Student: The target is an AcrR family transcriptional regulator from Actinomycetes.

Target sequence: MTTPSRRAAALPPEERREALIAATLPLVLEHGTDVSTRLIAEAAGVAEGTIFRVFPSKQDLMEAVLASAFDPSTVVDAIAELDRTAPLEDRLVAAVELMQARGRRIAGLMHAFAAHGSLPHREHDRDRGWRIRASEARVVDALALLVDPDRDELRCSPQETARRLRLITLALSSHRLVDTEPLPPTEIVSLLLDGLRRRDTAPPRPAHTMEVPAC

Starting minibinder: DFIVNVFLEFLKGVLENPGFRYTRKQLERMLRFFESYVPDDPEALEELRRRFRKAMRRLEASGSFADEDDE

Computed backbone of the complex, before any changes:
């Protein structure tokens, strides 16, 4: 007497997994890890039983949601889509905003897990290598591409500029270095660029480039 | 590092938002969770633990822990 969902049966297993994670993440942020699998199924447009054909348990789904949040792919893709013809300051402000939003999302998920659910404790999730997959080198590489059009105006390589931007953003967004507020993205970018812009626009000489870089 | 910075952002939420009340046990479990991502990095482990102890002292001083079942 059951009528199977024709749409659920049409998606490949990998795409079904990703869709469930994507539908679940905002519900966890809003309701905590106690959110019902019925609500998740409604948000994902699938039958509730479909969840358990993909994830052996609700806990496995919650662990996948957390792992997805640490994966930098979403922020890397968003940075890659920024308009490289915009002024450098505007590009970097947008990138800082994207990195800050990622940090807030991860922190929100951690609060949801701490308050309402069992924390992931499966050390064997190392098969997914998420410490390695959370490699921030991909974020730095995306930022370096964003900087590259203006490389001749900067004292450091695009890669080093990107590394410093990421480091400063993390330090000033998540630390209490100022009284009560993280610095706005415009202030973070201003601090970086004031230290990295060339003072004079005179063309560099070849002999000058043989010295140790000011980086 | 990234893991340390995420933990600090978590702790900032604990300290600055009155709606985030946690038991001591919940926060200790959270510390162990973050430690599991840096098991062979003594500098990161020490930083996590140092920041945790500082946060715990502030929460104790302000009476901000949620109640546990230690009645």
């Amino acid at each position: 007497m059951t009528t199977p969902s024709r749409r659920a049966a049409a998606l490949p297993p990998e795409e079904r997994r990703e869709a469930l994670i994507a539908a679940t993440l905002p519900l966890v942020l809003e309701h905590g890890t106690d959110v019902s699998t019925r609500l998740i199924a409604e948000a994902a447009g699938v039958a509730e039983g479909t969840i358990f054909r993909v994830f052996p348990s609700k806990q496995d789904l919650m662990e996948a949601v957390l792992a997805s949040a640490f994966d930098p792919s979403t922020v890397v893709d968003a940075i890659a889509e920024l308009d490289r013809t915009a002024p450098l300051e505007d590009r970097l402000v947008a990138a800082v905003e994207l990195m800050q939003a990622r940090g807030r999302r991860i922190a929100g998920l951690m609060h949801a897990f701490a308050a309402h659910g069992s924390l992931p404790h499966r050390e064997h999730d190392r098969d997914r290598g998420w410490r390695i997959r959370a490699s921030e080198a991909r974020v730095v590489d995306a930022l370096a591409l964003l900087v590259d059009p203006d490389r001749d105006e900067l004292r450091c390589s695009p890669q080093e500029t990107a590394r410093r931007l990421r480091l400063i953003t993390l330090a000033l967004s998540s630390h209490r270095l100022v009284d009560t507020e993280p610095l706005p993205p415009t202030e973070i970018v201003s601090l970086l660029l004031d230290g990295l812009r060339r003072r004079d626009t005179a063309p560099p000489r070849p002999a000058h480039t043989m010295e140790v870089p000011a980086c | 590092d990234f893991i340390v910075n995420v933990f600090l952002e978590f702790l900032k939420g604990v300290l600055e938002n009155p709606g985030f009340r946690y038991t001591r046990k919940q926060l200790e479990r959270m510390l162990r969770f973050f430690e599991s991502y840096v098991p062979d990095d003594p500098e990161a482990l020490e930083e996590l633990r140092r920041r945790f102890r500082k946060a715990m002292r502030r929460l104790e001083a302000s009476g901000s822990f949620a109640d546990e079942d230690d009645e």

Tutor: Every structure and every conclusion about binding here comes from computational prediction, not measurement.

Student: The first trial edits the binder from Y to F at position 22, Q to I at 26 and S to G at 36. What happens?

Tutor: Y22 hydrogen-bonds to target H111 and packs against H111, A114 and A115. Q26 hydrogen-bonds to the A114 backbone, while S36 has no stable contact. The calculation disfavors the set and finds no reliable binding pose. Removing two hydrogen-bonding groups together may contribute, but no edit is isolated.

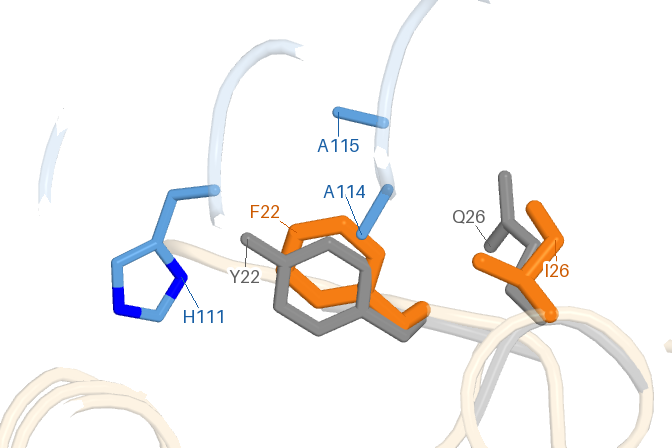
Y to F at 22 and Q to I at 26, overlaid on the earlier pose near H111, A114 and A115, with old side chains gray, new ones orange and target residues blue. These views use one predicted model apiece and draw its polar contacts as dashes; only those that persist from model to model count as bonds in the text.

Student: What about G to M at position 13, E to Y at 16 and F to Y at 20?

Tutor: G13 grazes target H111, F20 rests against it, and E16 makes no lasting contact. This is a predicted loss, with no convincing placement. Added bulk may crowd the area around H111.

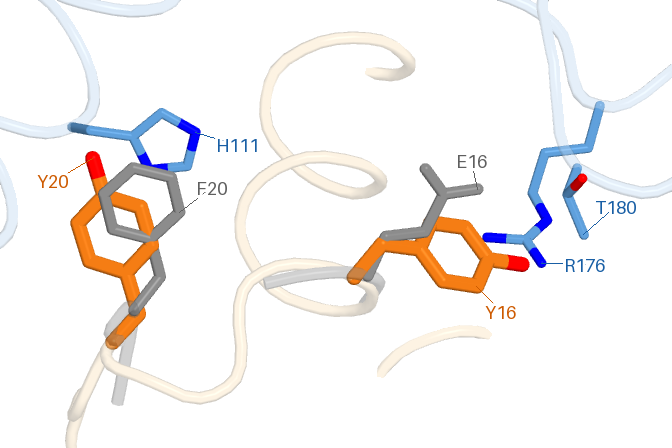
F to Y at 20 and E to Y at 16, overlaid on the earlier pose near target H111, R176 and T180.

Student: And F to M at position 10 with R to H at 58?

Tutor: F10 packs against target M110, H111 and A114, and has a backbone hydrogen bond with H111. R58 has no consistent partner. The pair is disfavored, and its pose is uncertain. Flexible methionine may fill the ring's place poorly, though either edit could be responsible.

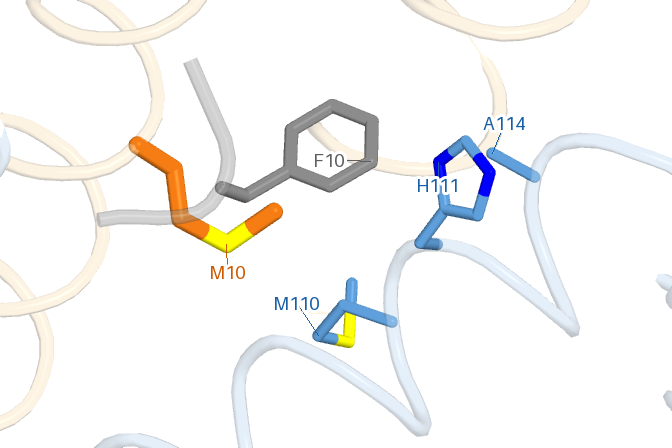
F to M at 10, with target M110, H111 and A114.

Student: How does L to A at position 8 fare?

Tutor: L8, in the first helix, leans on target H175. The edit brings a large predicted gain, and this design replaces the start as the incumbent. A8 sits against S174, and target R133 gains a salt bridge with binder D1 and packing from I3 and V38. The smaller side chain probably lets the binder settle closer.

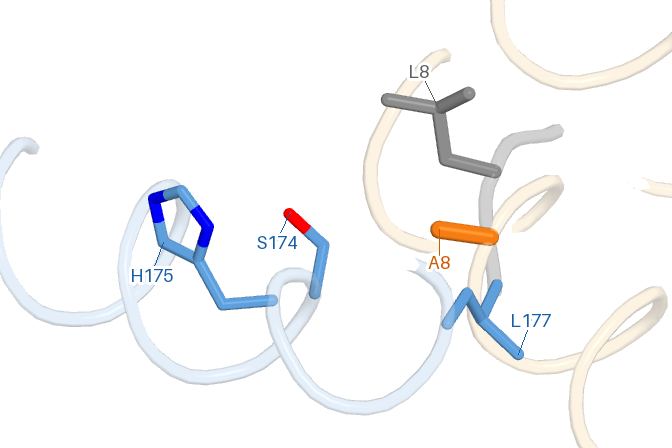
L to A at 8, with target S174, H175 and L177.

Student: Suppose we change S to G at position 36 and Y to L at 37.

Tutor: In the second helix, S36 brushes target E123 and R128, while Y37 lies against R128, G129 and I132. The result is a large predicted loss. The binder shifts: L37 meets F70 and I132, and G36 skims H124, D125 and G129. Binder D1 and I3 lose R133, and N5 loses its hydrogen bond to the target's L170 backbone. The broad tyrosine ring may help set the pose.

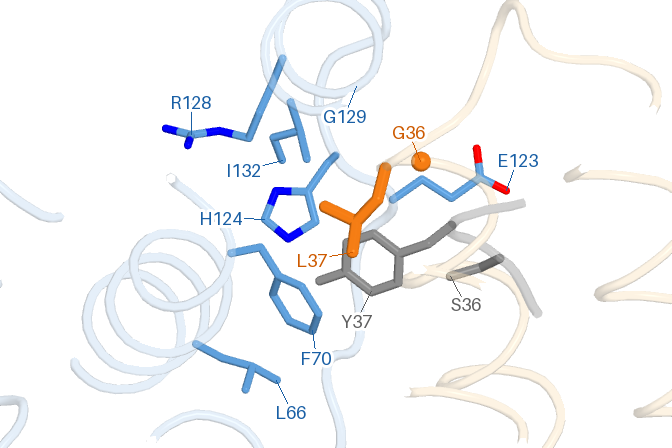
Y to L at 37 and S to G at 36, with target F70, R128, G129 and I132 among the neighbors.

Student: Then what does S to G at position 36 do alone?

Tutor: S36 has only those light contacts with target E123 and R128. The calculation disfavors the edit, though less than the pair, suggesting that replacing Y37 adds harm. G36 just reaches H124, and binder R58 loses a hydrogen bond the incumbent makes to the target's L177 backbone. These contacts offer no clear explanation.

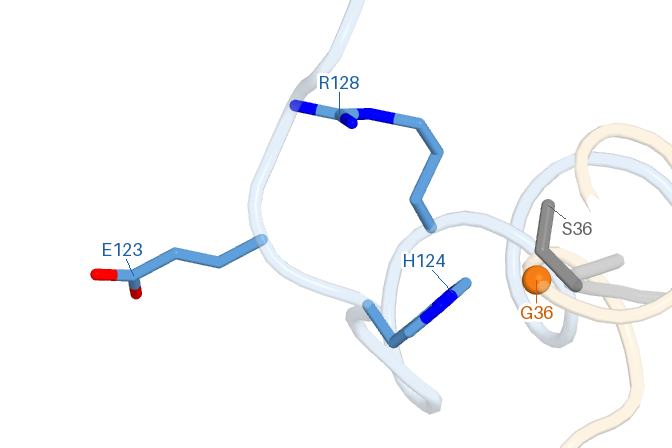
S to G at 36, with target E123, H124 and R128.

Student: What about F to V at position 2?

Tutor: F2 packs among target F70, R102, I106 and E136. Valine gives a predicted loss. It keeps only E136, and although binder Y37 picks up F70, the R58 hydrogen bond disappears. Valine is probably too short to fill this pocket.

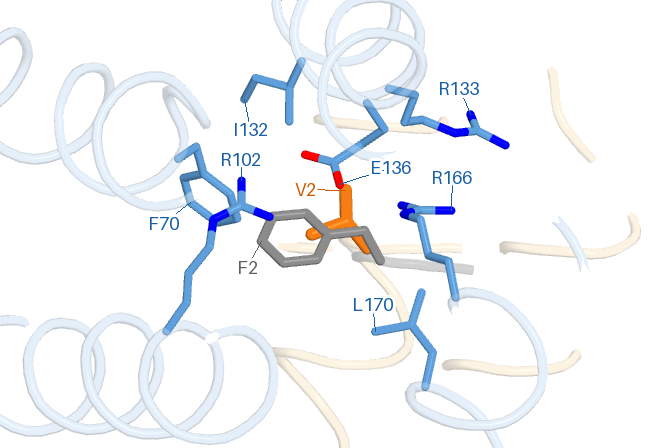
F to V at 2, with target residues including F70, R102 and E136.

Student: And E to L at position 9 with K to R at 12?

Tutor: E9 lightly touches target G103, R104, A107 and S173, and K12 grazes L177. The pair is strongly disfavored. L9 packs against G103 and S174, and R12 hydrogen-bonds to the S173 backbone, so new contacts guarantee nothing. Losing a negative charge near R104 is a possible cause.

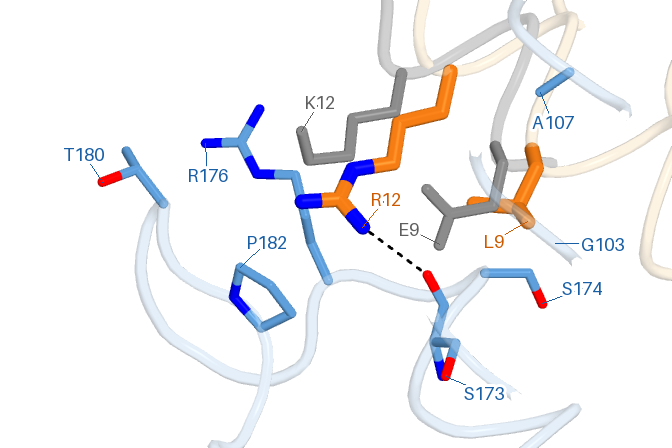
K to R at 12 and E to L at 9, with target residues including G103, A107, S173 and S174.

Student: How about K to E at position 54?

Tutor: K54, in the third helix, rests on target V178. The prediction is essentially unchanged, so the incumbent stays. E54 has no stable partner, which suggests that the V178 contact contributes little.

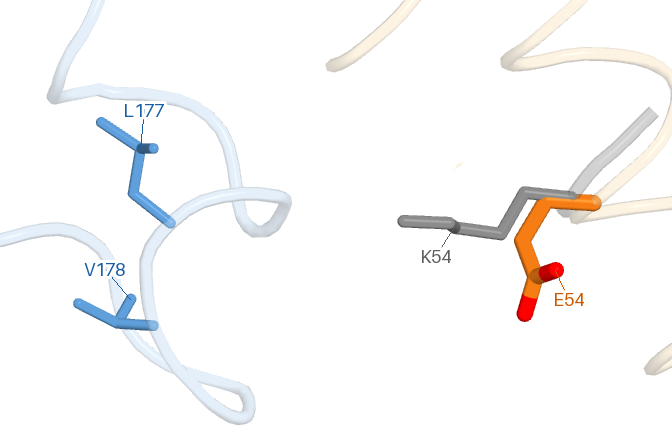
K to E at 54, with target L177 and V178.

Student: What follows from F to E at position 20 and F to K at 34?

Tutor: F20 packs against target H111, and F34 against M110. A large predicted loss follows, with no dependable pose. Burying a lysine's charge beside hydrophobic M110 would likely be costly, but glutamate may share the blame.

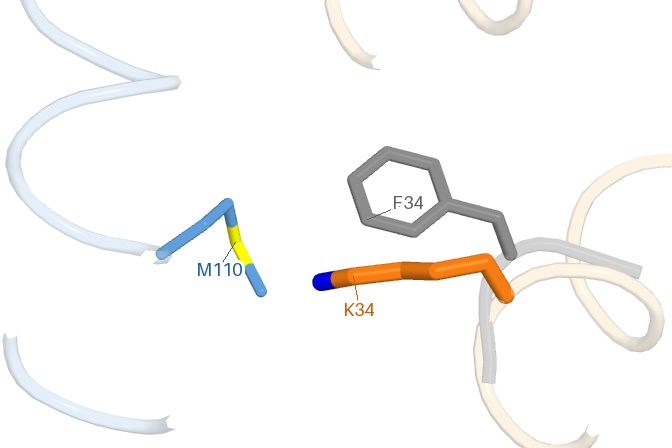
F to K at 34, overlaid on the earlier pose beside target M110.

Student: And F to I at position 20 on its own?

Tutor: That loop ring lies against target H111. Isoleucine is disfavored by the calculation. It makes no persistent contact, and binder R58 again loses its hydrogen bond. A short, branched side chain may lack the reach needed here.

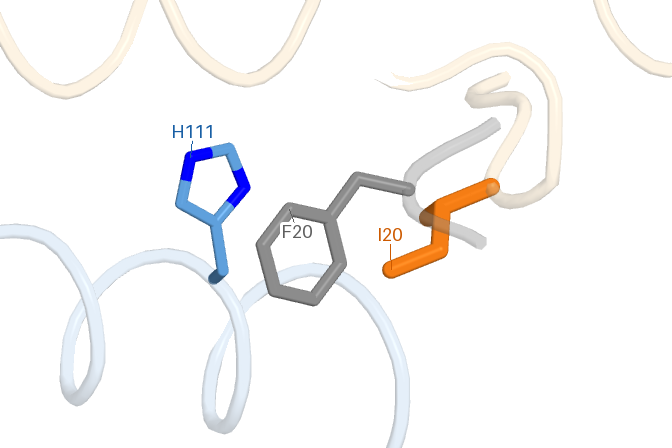
F to I at 20, with target H111.

Student: Suppose we combine K to R at position 12, F to R at 20 and Y to L at 22.

Tutor: K12 brushes target L177 and F20 packs on H111. Y22 makes two hydrogen bonds to H111 and covers H111, A114 and A115. This set is a predicted gain and becomes the incumbent. R20 packs against H111 and adds a backbone hydrogen bond with it, L22 keeps all three packing partners, and R12 skims S173, S174 and P182. Hydrogen bonds from binder positions 10, 22 and 58 vanish, so they are dispensable here. Arginine may supply the reach isoleucine lacks, but no single edit can take the credit.

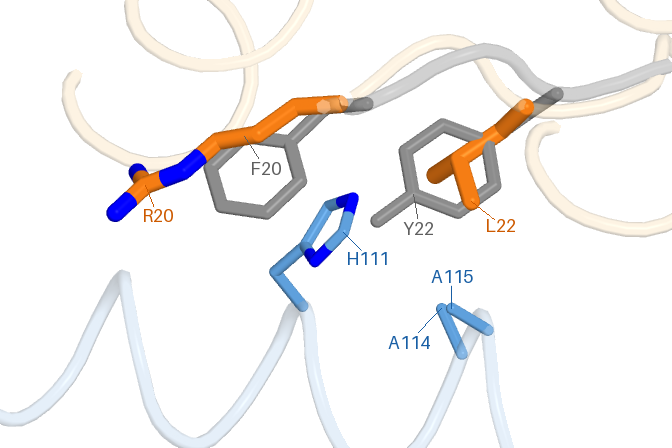
Y to L at 22 and F to R at 20, with target H111, A114 and A115.

Student: What about V to A at position 6, V to T at 38 and R to K at 51?

Tutor: V6 packs against target F70 and I106, V38 against R133, and R51 grazes S174. The calculation strongly disfavors the set and cannot place it with confidence. Weakening two nonpolar contacts at once is a plausible cause.

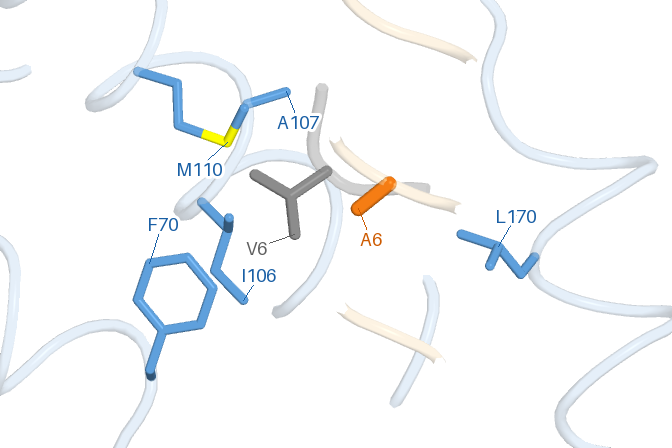
V to A at 6, with target F70, I106, A107, M110 and L170.

Student: And M to V at position 30 with S to G at 36?

Tutor: M30 packs against target M110, A114 and L119, while S36 brushes R128. The calculation favors the pair, making it the incumbent. V30 touches the same three residues only lightly, and G36 grazes H124. Binder F10 trades A114 for A107, Q26 packs against A114, and target F70 gains F33 while losing F2. A smaller residue at 30 may let its neighbors settle. Glycine alone is a loss on an earlier incumbent, which points toward valine without isolating it.

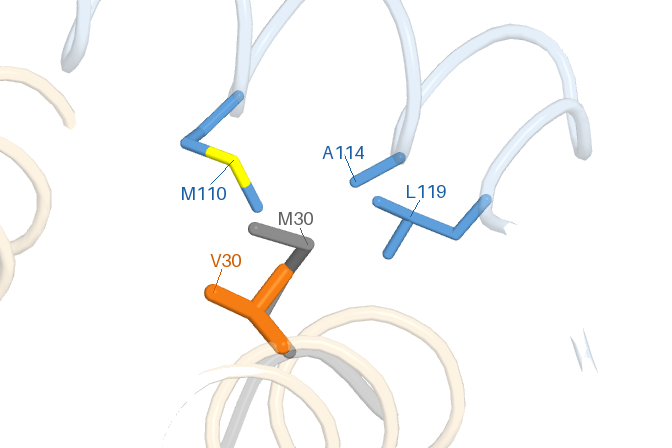
M to V at 30, with target M110, A114 and L119.

Student: How do L to E at position 22 and R to E at 58 fare?

Tutor: L22 covers target H111, A114 and A115, and R58 now forms a salt bridge with D179. The predicted loss is large. E22 only skims H111, E58 has no steady partner, and binder D1 and I3 lose R133, despite added hydrogen bonds to H111. Glutamate probably suits neither the alanine patch nor negatively charged D179.

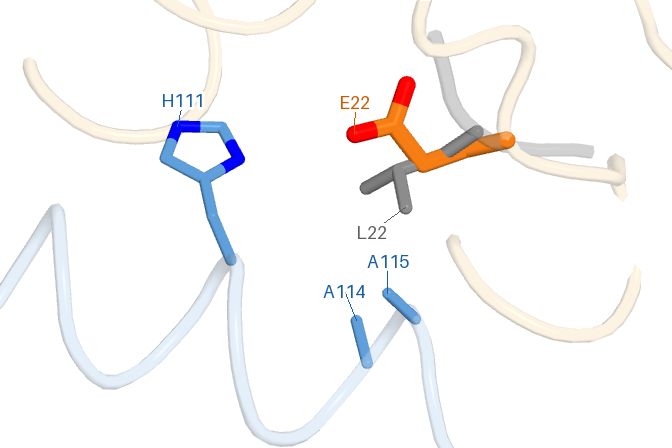
L to E at 22, with target H111, A114 and A115.

Student: What about D to P at position 69?

Tutor: D69, in the binder's tail, has no stable target contact. The prediction holds about level, and the edit is not kept. P69 also finds no partner, probably explaining the indifference.

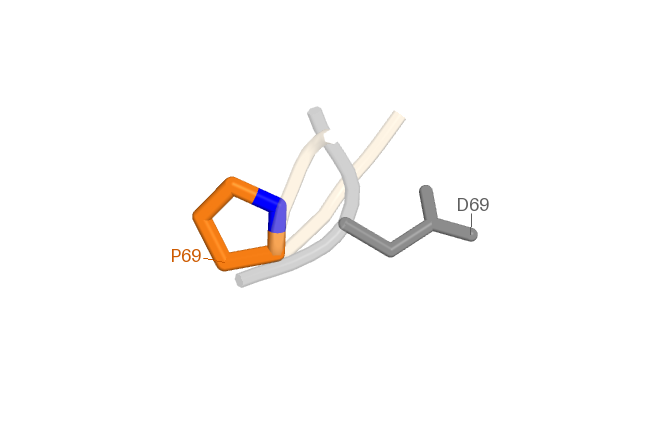
D to P at 69, with no target residue close enough to draw.

Student: Which design comes out best overall?

Tutor: The one carrying A8, R12, R20, L22, V30 and G36. It shows a large predicted gain over the start, with a confidently modelled interface.

Its sequence: DFIVNVFAEFLRGVLENPGRRLTRKQLERVLRFFEGYVPDDPEALEELRRRFRKAMRRLEASGSFADEDDE

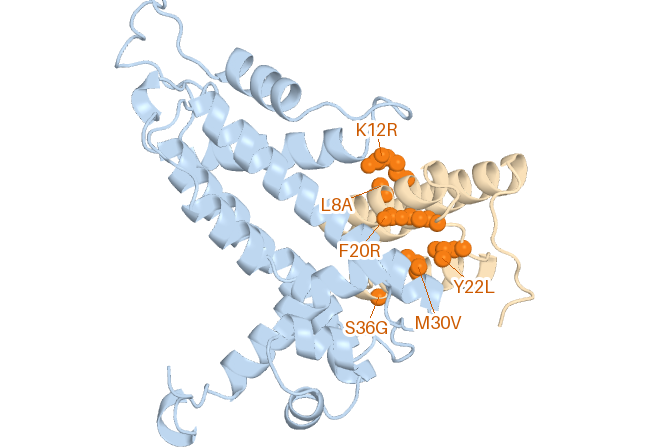
The whole final complex, with the target pale blue, the binder pale orange and side chains that differ from the start as orange spheres.

Student: So what does this target want from a binder?

Tutor: The predictions favor a nonpolar, largely aromatic core. Binder F2 and V6 meet target I106, F10 covers A107, M110 and H111, F33 and F34 meet F70 and M110, and Y37 lies along R128, G129 and I132. They favor a small residue at binder position 8, and possibly at 30. Around target H111, A114 and A115, they favor a long side chain at 20 and leucine at 22, with Q26 hydrogen-bonding to the target backbone.

At the rim, the favored design pairs opposite charges: binder D1 and D41 with target R133, D40 with R126, and R58 with D179, while E9 sits by R104. The predictions disfavor short, branched residues at 2 and 20. With less certainty, since those edits come in groups, they also argue against shrinking V6, F10 or Y37, making position 9 hydrophobic, or putting charge at 22 or 34.